# A nanobody against the glutamate-rich face of a GNAT acetyltransferase

## The site and the starting contacts

One glutamate on the target lay at the centre of this interface, touched by four separate residues of the starting binder. The target was an acetyltransferase (GNAT) family protein from Micrococcales, and the binder was a nanobody. Both chains are numbered sequentially from their first residue.

Target sequence: MEDGPRVASPEDAGTVTGLVVGAFFDDPTWSWAFPDPRARREQHRAFWGLFVEGALRHDWVWLAAGDVATSIWIPPGRSDMSEEQEARMEALLPDILGPGADRVSEALELFEAAHPRDEPHYYLSLLATDPAQRGHGYGLALLADNLRVIDAEGASAYLEASNPANVALYERYGFAQVGAFDLPDGGPTVHTMWRSPRHAR

Starting nanobody sequence: QVQLQESGGGLVQPGGSLRLSCIASGRTGKIFNLGWFRQVPGKERTFVSGILVLGDSTYYVNSVKGRFTISRDRAKNTVYLQMNSLKPEDTAVYYCAAEVGRFRNYYWGQGTQVTVSS

Predicted complex (target, then binder):
Amino acid sequence: MEDGPRVASPEDAGTVTGLVVGAFFDDPTWSWAFPDPRARREQHRAFWGLFVEGALRHDWVWLAAGDVATSIWIPPGRSDMSEEQEARMEALLPDILGPGADRVSEALELFEAAHPRDEPHYYLSLLATDPAQRGHGYGLALLADNLRVIDAEGASAYLEASNPANVALYERYGFAQVGAFDLPDGGPTVHTMWRSPRHAR
Amino acid sequence: QVQLQESGGGLVQPGGSLRLSCIASGRTGKIFNLGWFRQVPGKERTFVSGILVLGDSTYYVNSVKGRFTISRDRAKNTVYLQMNSLKPEDTAVYYCAAEVGRFRNYYWGQGTQVTVSS
Repeated sequence: MEDGPRVASPEDAGTVTGLVVGAFFDDPTWSWAFPDPRARREQHRAFWGLFVEGALRHDWVWLAAGDVATSIWIPPGRSDMSEEQEARMEALLPDILGPGADRVSEALELFEAAHPRDEPHYYLSLLATDPAQRGHGYGLALLADNLRVIDAEGASAYLEASNPANVALYERYGFAQVGAFDLPDGGPTVHTMWRSPRHAR
Repeated sequence: QVQLQESGGGLVQPGGSLRLSCIASGRTGKIFNLGWFRQVPGKERTFVSGILVLGDSTYYVNSVKGRFTISRDRAKNTVYLQMNSLKPEDTAVYYCAAEVGRFRNYYWGQGTQVTVSS
């Protein structure tokens, strides 16, 4: 337990945001959404920072030991952002992207339109491993630890795989594909995945 | 900032029909999804049906598919739930729900009782 994951607090916001920015720099969805690599790191920091701020309201943001990975969950029935934070996102996008903001706004609408509404679930919003620490399974170990807690509650989980290479990884942890949608303007296909509760042995 | 007013609940025999209505008013311009949840005493509120404002896609929980139909009047920000082939297990308080924005912020009506009994 001393070496296990911990729940992040608001003072961890910078650490969590930094992990997400690093991990998603080359993500097929989020590099397509923010196409200028010279600007992307700072654009992502502002963008992901609002998601992290929103999620920290719910005490389901986790850090692996040594801050090498983070998982950002939204519990059943809770919002990703407050309405005030969403208004800040709406102002932010044209400020950092100009006309490119429309692409990101459309992507966000497609993600929400695909989000399941018929059963309560934990939503894995973001899972990130420090790029310098990849290949050690830290992100997947964190995911496994989180899913044990979720299973103990008898709850379901949902995610969108923004990188299709990760679909098989999520399948090994009990997620099954339930849908997909295409992002516009040459963007990738996003796969939606659902996990029913698993009984402990 | 969004107000929801339901109507149309009541007492009906098994196999009967009811039509629920919900009028959304106030700051309705950012409503993304309109729909219905229901609550049985002692249990959590559960999803029944919804309609996305853009594109009018509809969603149903499995237990009501083929029996319930959601629709809306675009001009009036009104959503309807036509409930056919009603069963005793459909007995609940039905709440209108509006998702405002696209990050799952919900507003709720006060609820309307539906009772299905012989």

That glutamate, Glu112, sat on a target helix with Glu109 and Ala113, close to a second helical stretch carrying Glu83, Glu86 and Glu90. Loops beside them supplied Ser79, Asp80, Met81, Arg117 and Asp118. The binder met this largely acidic surface mainly through CDR3. Its Arg102 formed salt bridges with target Glu86 and Glu109, its Arg104 paired with Asp80, and its Phe103 lay against Phe51, Met81 and Leu108. From CDR1, Lys30 paired with Glu90, and Phe32 covered Glu109, Glu112 and Ala113.

The structures and the binding effects described here were all computed, and however plausible they seem, none has been measured.

## The CDR3 tip

The first mutant combined F103E and N105L. In the parent, Phe103 touched target Phe51, Asp80, Met81, Glu86 and Leu108, and Asn105 hydrogen-bonded to Ser79 and to the backbone of Met81. With both changes in place, predicted binding fell steeply, and no reliable placement of the mutant was obtained. A likely reason is that Glu103 brought negative charge towards Asp80 and Glu86, while Leu105 could not replace the polar contacts.

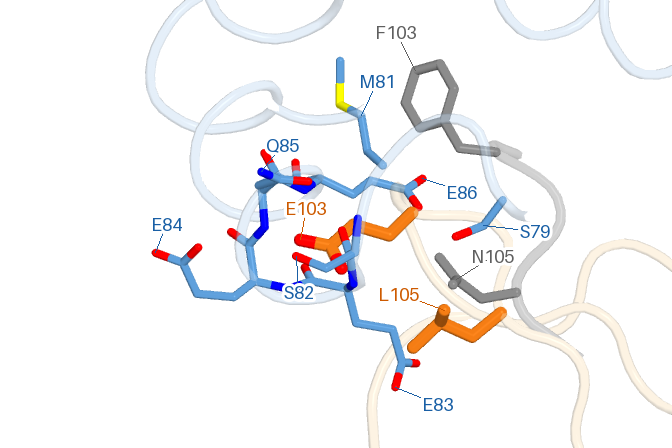
Close-up of F103E and N105L, with the old side chains in gray, the new ones in orange and target residues including Ser79, Met81 and Glu86 in blue. Throughout, dashed lines are the polar contacts of just the one model drawn; the discussion ignores those that don't recur across predictions.

The next mutant carried G101P alone. Gly101 made only slight contact with target Glu86. Judged against the parent, the G101P mutant's predicted hold on the target was far looser, and its pose could not be trusted. Proline is more rigid than glycine, so the change may have disturbed the shape of the loop.

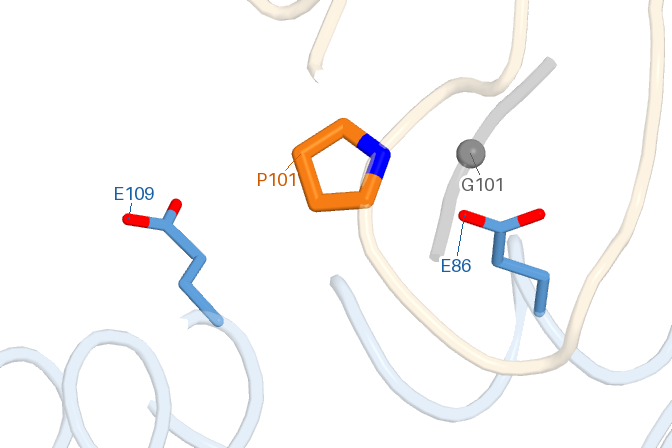
Close-up of G101P, with target residues Glu86 and Glu109.

## CDR1 and the base of CDR3

N33E was also made alone. Asn33, in CDR1, had only grazed target Arg117. The modelled interaction gained strength over the parent, and the mutant became the new parent. Glu33 formed a salt bridge with Arg117 and lay against it, while the salt bridge from binder Glu99 to the same arginine disappeared. Opposite charges probably explain the gain.

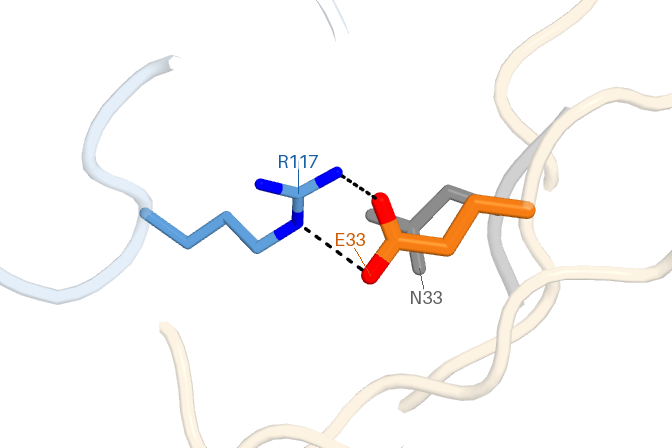
Close-up of N33E, with target residue Arg117.

F32R and E99D came together in the following mutant. Phe32 covered target Glu109, Glu112 and Ala113, and Glu99 rested against Glu112 despite their like charges. The computed verdict was strongly unfavorable, with no dependable pose. Arginine should have suited the nearby glutamates, so the contacts did not explain the result.

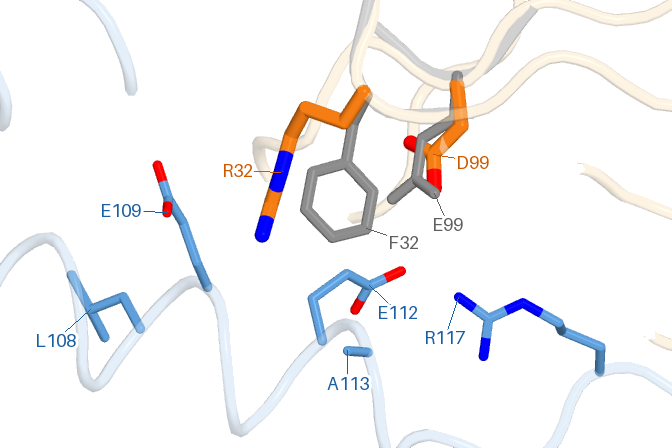
Close-up of F32R and E99D, with target residues including Glu109, Glu112 and Arg117.

The same two positions were changed again, this time as F32Y and E99S, with the same parent contacts at stake. This binder was predicted to grip the target much worse, again without a credible pose. Tyrosine kept the aromatic ring and serine removed a like charge beside Glu112, so the cause remained unclear.

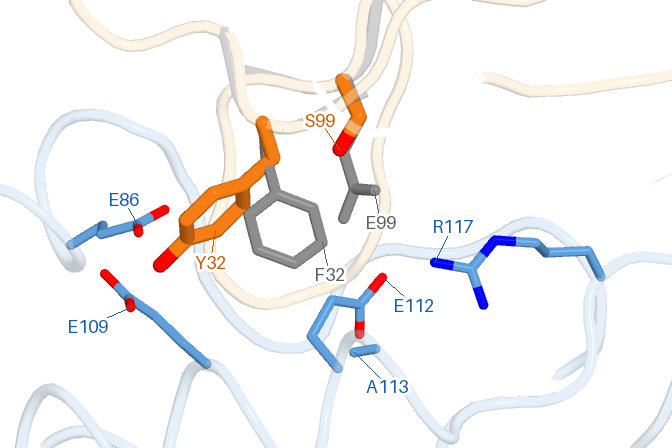
Close-up of F32Y and E99S, with target residues including Glu109, Glu112 and Arg117.

## Arg104 in CDR3

R104A tested a single position. Arg104 formed a salt bridge with target Asp80, hydrogen-bonded to His115 and lay against Glu112. With alanine in place, predicted binding fell sharply and the complex could no longer be modelled with confidence. Alanine has neither the charge nor the reach to replace those contacts.

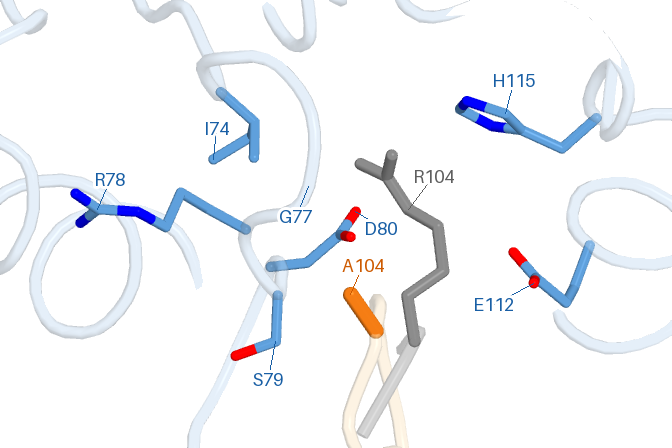
Close-up of R104A, with target residues including Asp80, Glu112 and His115.

R104N put a polar but uncharged side chain at the same place, where the parent arginine made the contacts just described. Judged against the parent, its hold was predicted to be far looser, with no trustworthy pose. Polarity alone apparently did not suffice, which points to the positive charge facing Asp80, the length of arginine, or both.

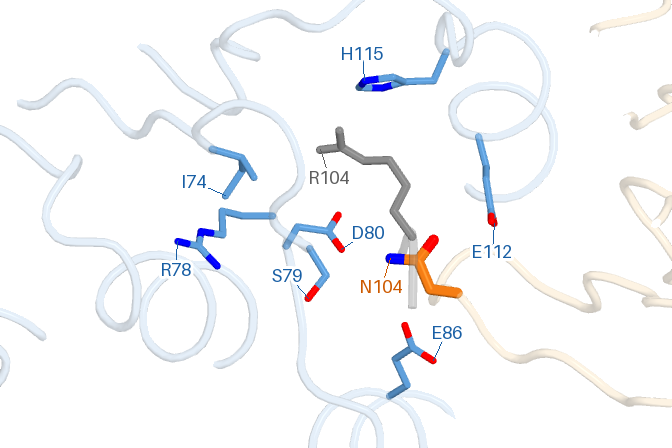
Close-up of R104N, with target residues including Asp80, Glu112 and His115.

## Aromatic and polar contacts across the loops

Y59F and F103L were paired next. Tyr59, in CDR2, hydrogen-bonded to the backbone of target Ala113 and touched Arg117, and Phe103 filled its place among Phe51, Asp80, Met81, Glu86 and Leu108. The modelled interaction lost a great deal of strength against the parent, and the pose was unreliable. Leucine is greasy but not aromatic, and phenylalanine lacks the hydroxyl of Tyr59. Either loss could have contributed.

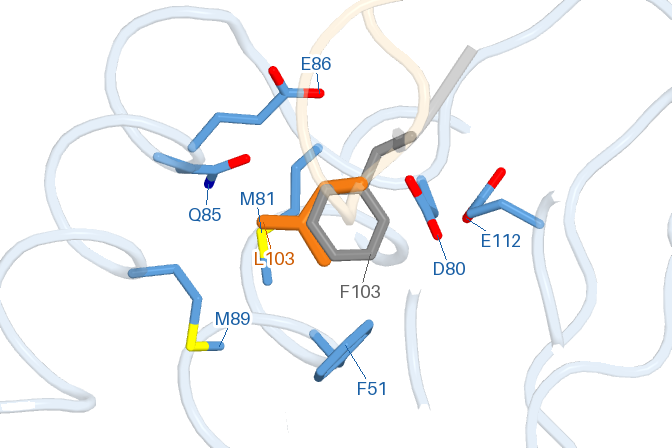
Close-up of F103L, with target residues including Phe51, Asp80 and Met81.

R102Y and N105D formed another pair. In this parent, Arg102 lay against Ser105, Leu108, Glu109 and Glu112 of the target, with its backbone hydrogen-bonded to Glu86. Asn105 kept its bonds to Ser79 and Met81 and its contact with Glu83. The computed verdict was heavily unfavorable, and no clear pose emerged. Asp105 probably introduced repulsion near Glu83, though the share due to R102Y is unknown.

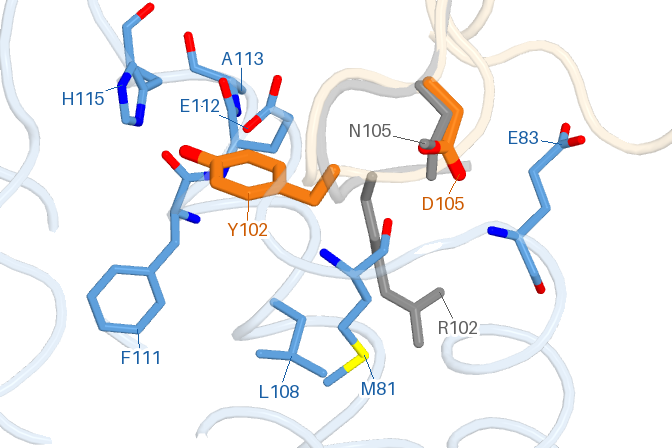
Close-up of R102Y and N105D, with target residues including Met81, Glu83 and Glu112.

F32Y returned alongside F103D. Phe32 still covered Glu109, Glu112 and Ala113, and Phe103 still lay against Phe51 and its neighbours. The predicted grip was much worse, and the binding arrangement was left unresolved. Asp103 would have placed a negative charge near Asp80 and Glu86 where an aromatic ring had been.

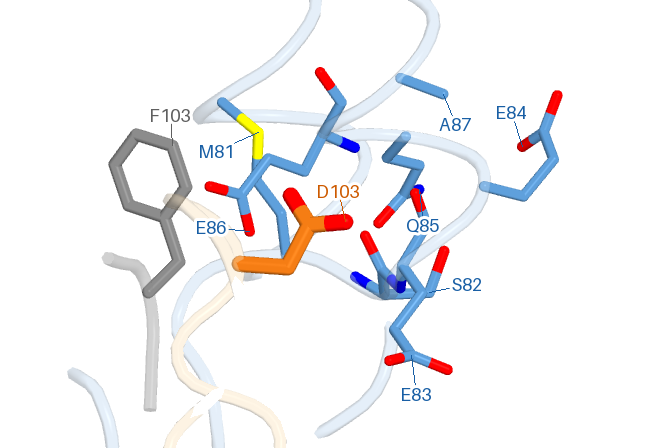
Close-up of F103D, with target residues including Met81, Glu83 and Glu86.

## Lys30 and the glutamate helix

K30R and V53I were introduced together. Lys30 formed a salt bridge with target Glu90, whereas Val53, in CDR2, had no steady contact with the target. With both changes in place, predicted binding rose, and this mutant became the parent. Arg30 bridged both Glu86 and Glu90, and Ile53 still touched nothing steadily. The additional salt bridge is the likelier source of the gain, although the changes were not separated.

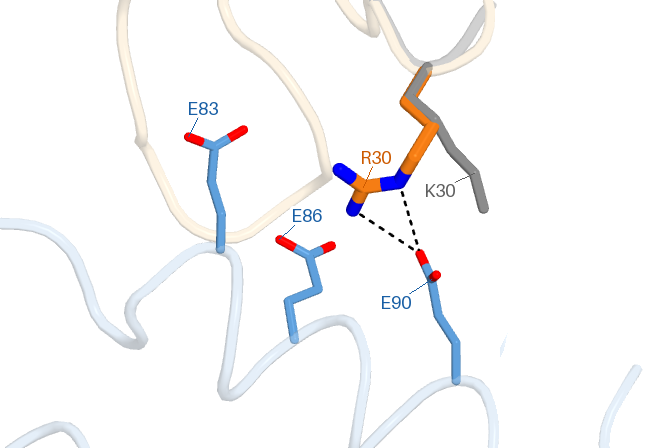
Close-up of K30R, with target residues Glu83, Glu86 and Glu90.

## CDR2 and the far end of CDR3

Y59L and N105Y followed. Tyr59 now touched target Arg117 without its earlier hydrogen bond, and Asn105 held Ser79, Met81 and Glu83. Judged against the parent, the mutant's predicted hold was far looser. Leu59 still met Arg117, but Tyr105 touched only Ser82 and Glu83, and binder Arg104 lost its contact with Glu112. A salt bridge regained between binder Glu99 and Arg117 did not compensate. The missing hydrogen bonds of Asn105 offer a plausible reason.

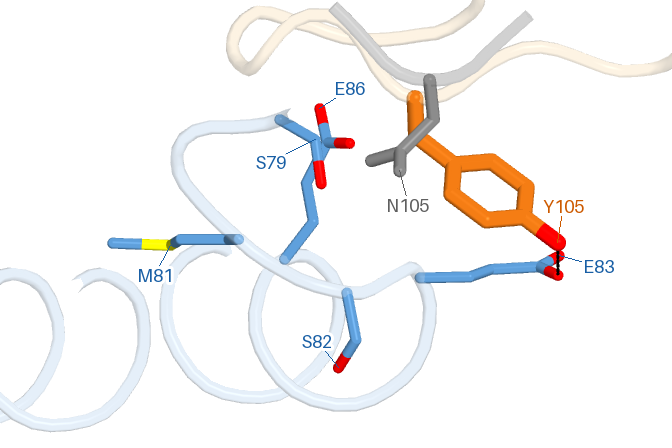
Close-up of N105Y, with target residues including Ser79, Met81 and Glu83.

L52S and Y59F were both in CDR2. Leu52 made light contact with target Ala113 and Arg117, and Tyr59 lay against Arg117. The modelled interaction lost much of its strength against the parent. Phe59 kept its contact, while Ser52 had no steady one. Serine's smaller, polar side chain may have cost some greasy contact, but so small a change in contacts hardly accounts for so large a fall.

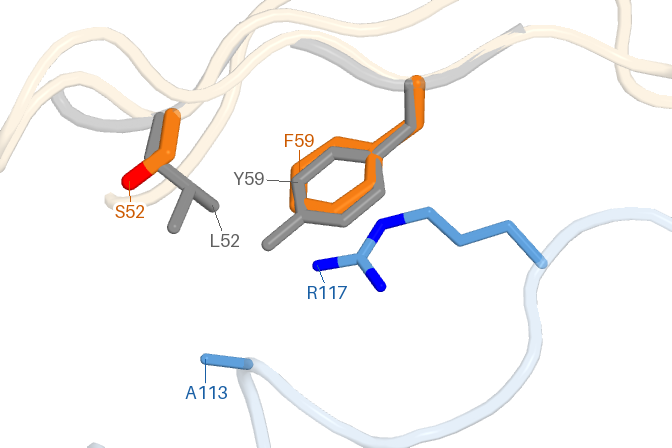
Close-up of Y59F and L52S, with target residues Ala113 and Arg117.

N105Q and Y107F altered the polar end of CDR3. Asn105 bonded to Ser79 and to the backbone of Met81, and Tyr107 hydrogen-bonded to Glu83. The computed verdict was strongly unfavorable, and the pose was lost. Glutamine is longer than asparagine, and phenylalanine cannot hydrogen-bond through its side chain, so both changes put polar contacts at risk.

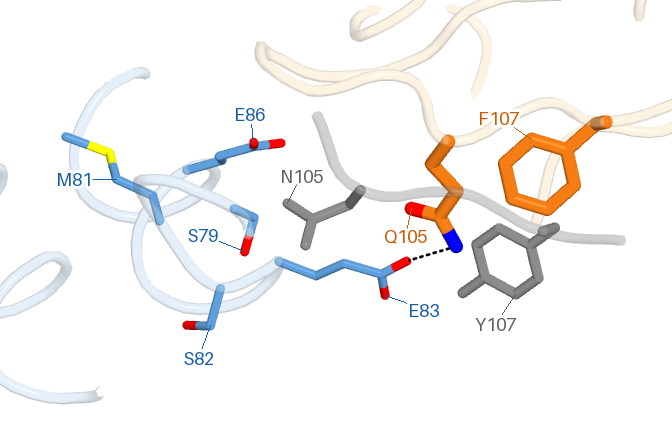
Close-up of N105Q and Y107F, with target residues including Ser79, Met81 and Glu83.

Y59F reappeared with F103I. Tyr59 lay against Arg117, and Phe103 occupied the same surroundings as before, from Phe51 to Leu108. This binder was predicted to grip the target much worse, without a convincing pose. Isoleucine is greasy but lacks an aromatic ring, which may have mattered beside Phe51.

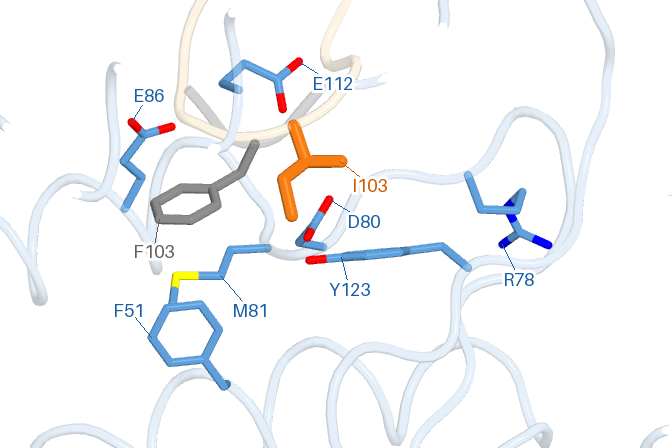
Close-up of F103I, with target residues including Phe51, Asp80 and Met81.

V100R and Y107H were combined. Val100 only brushed target Glu83 and Glu86, and Tyr107 was hydrogen-bonded to Glu83. With both changes in place, predicted binding dropped heavily. Arg100 gained no firm contact, His107 made only a faint one with Glu83, and binder Arg30 and Arg102 both lost their salt bridges to Glu86. Arg102 paired with Glu109 instead. Crowding of positive charge near Glu86 is one possible cause.

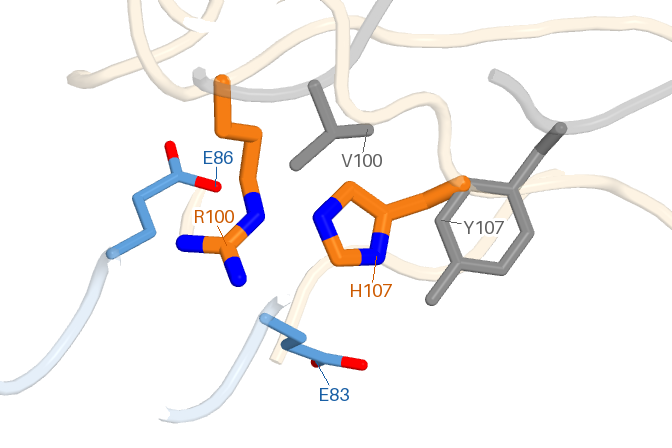
Close-up of Y107H and V100R, with target residues Glu83 and Glu86.

## Leu54 and Arg102 beside Glu109

L54K and R102V were made together. Leu54, in CDR2, lightly touched target Glu109. Arg102 formed a salt bridge with Glu86, hydrogen-bonded to the backbone of Ser105 and lay against Leu108, Glu109 and Glu112. Judged against the parent, the mutant's predicted hold was firmer, and it was carried forward. Lys54 formed a salt bridge with Glu109. Val102 lost the arginine's charged contacts but kept its backbone bond to Glu86 and its contact with the helix. The new salt bridge probably helped, though neither change was tested alone.

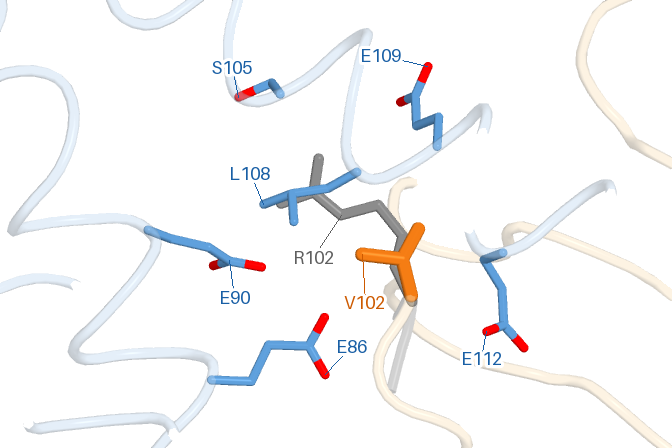
Close-up of R102V, with target residues including Glu86, Leu108 and Glu112.

This last mutant was the best design overall, with predicted binding far better than that of the starting nanobody.

Final nanobody sequence: QVQLQESGGGLVQPGGSLRLSCIASGRTGRIFELGWFRQVPGKERTFVSGILIKGDSTYYVNSVKGRFTISRDRAKNTVYLQMNSLKPEDTAVYYCAAEVGVFRNYYWGQGTQVTVSS

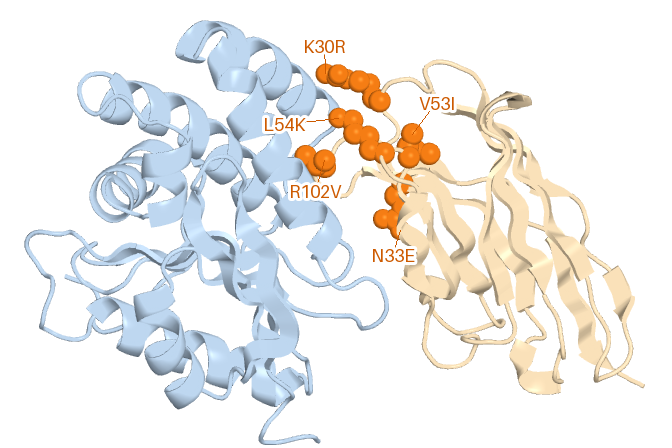
The whole final complex, with the target in pale blue, the binder in pale orange and the side chains that differ from the start shown as orange spheres.

## What this target wants from a binder

The predictions favored charge placed opposite charge. The clearest case was a glutamate at position 33 facing target Arg117, since that change was made alone. Basic side chains at 30 and 54, facing Glu90 and Glu109, also appeared in improved mutants, but each arrived with a second change. In the final model Arg30 kept its salt bridge with Glu90 but not the one with Glu86.

Arg104 was the best-supported position to preserve, because alanine and asparagine each failed there alone. Not every arginine was equally necessary: valine at 102 was tolerated alongside L54K, while tyrosine there failed beside N105D.

Position 103 appeared to need phenylalanine, as acidic and aliphatic replacements all fared badly, and Asn105 seemed hard to replace even with similar polar residues. Those changes always came in pairs, as did the unsuccessful ones at Phe32, Leu52, Tyr59, Glu99 and Tyr107, so keeping these residues is a cautious preference rather than a proven need. Proline at 101 is best avoided, as are acidic side chains facing Asp80 and the glutamates. Added positive charge was no guarantee either, as the V100R pair showed: the predictions favored a basic residue where it could meet a glutamate without disturbing contacts already made.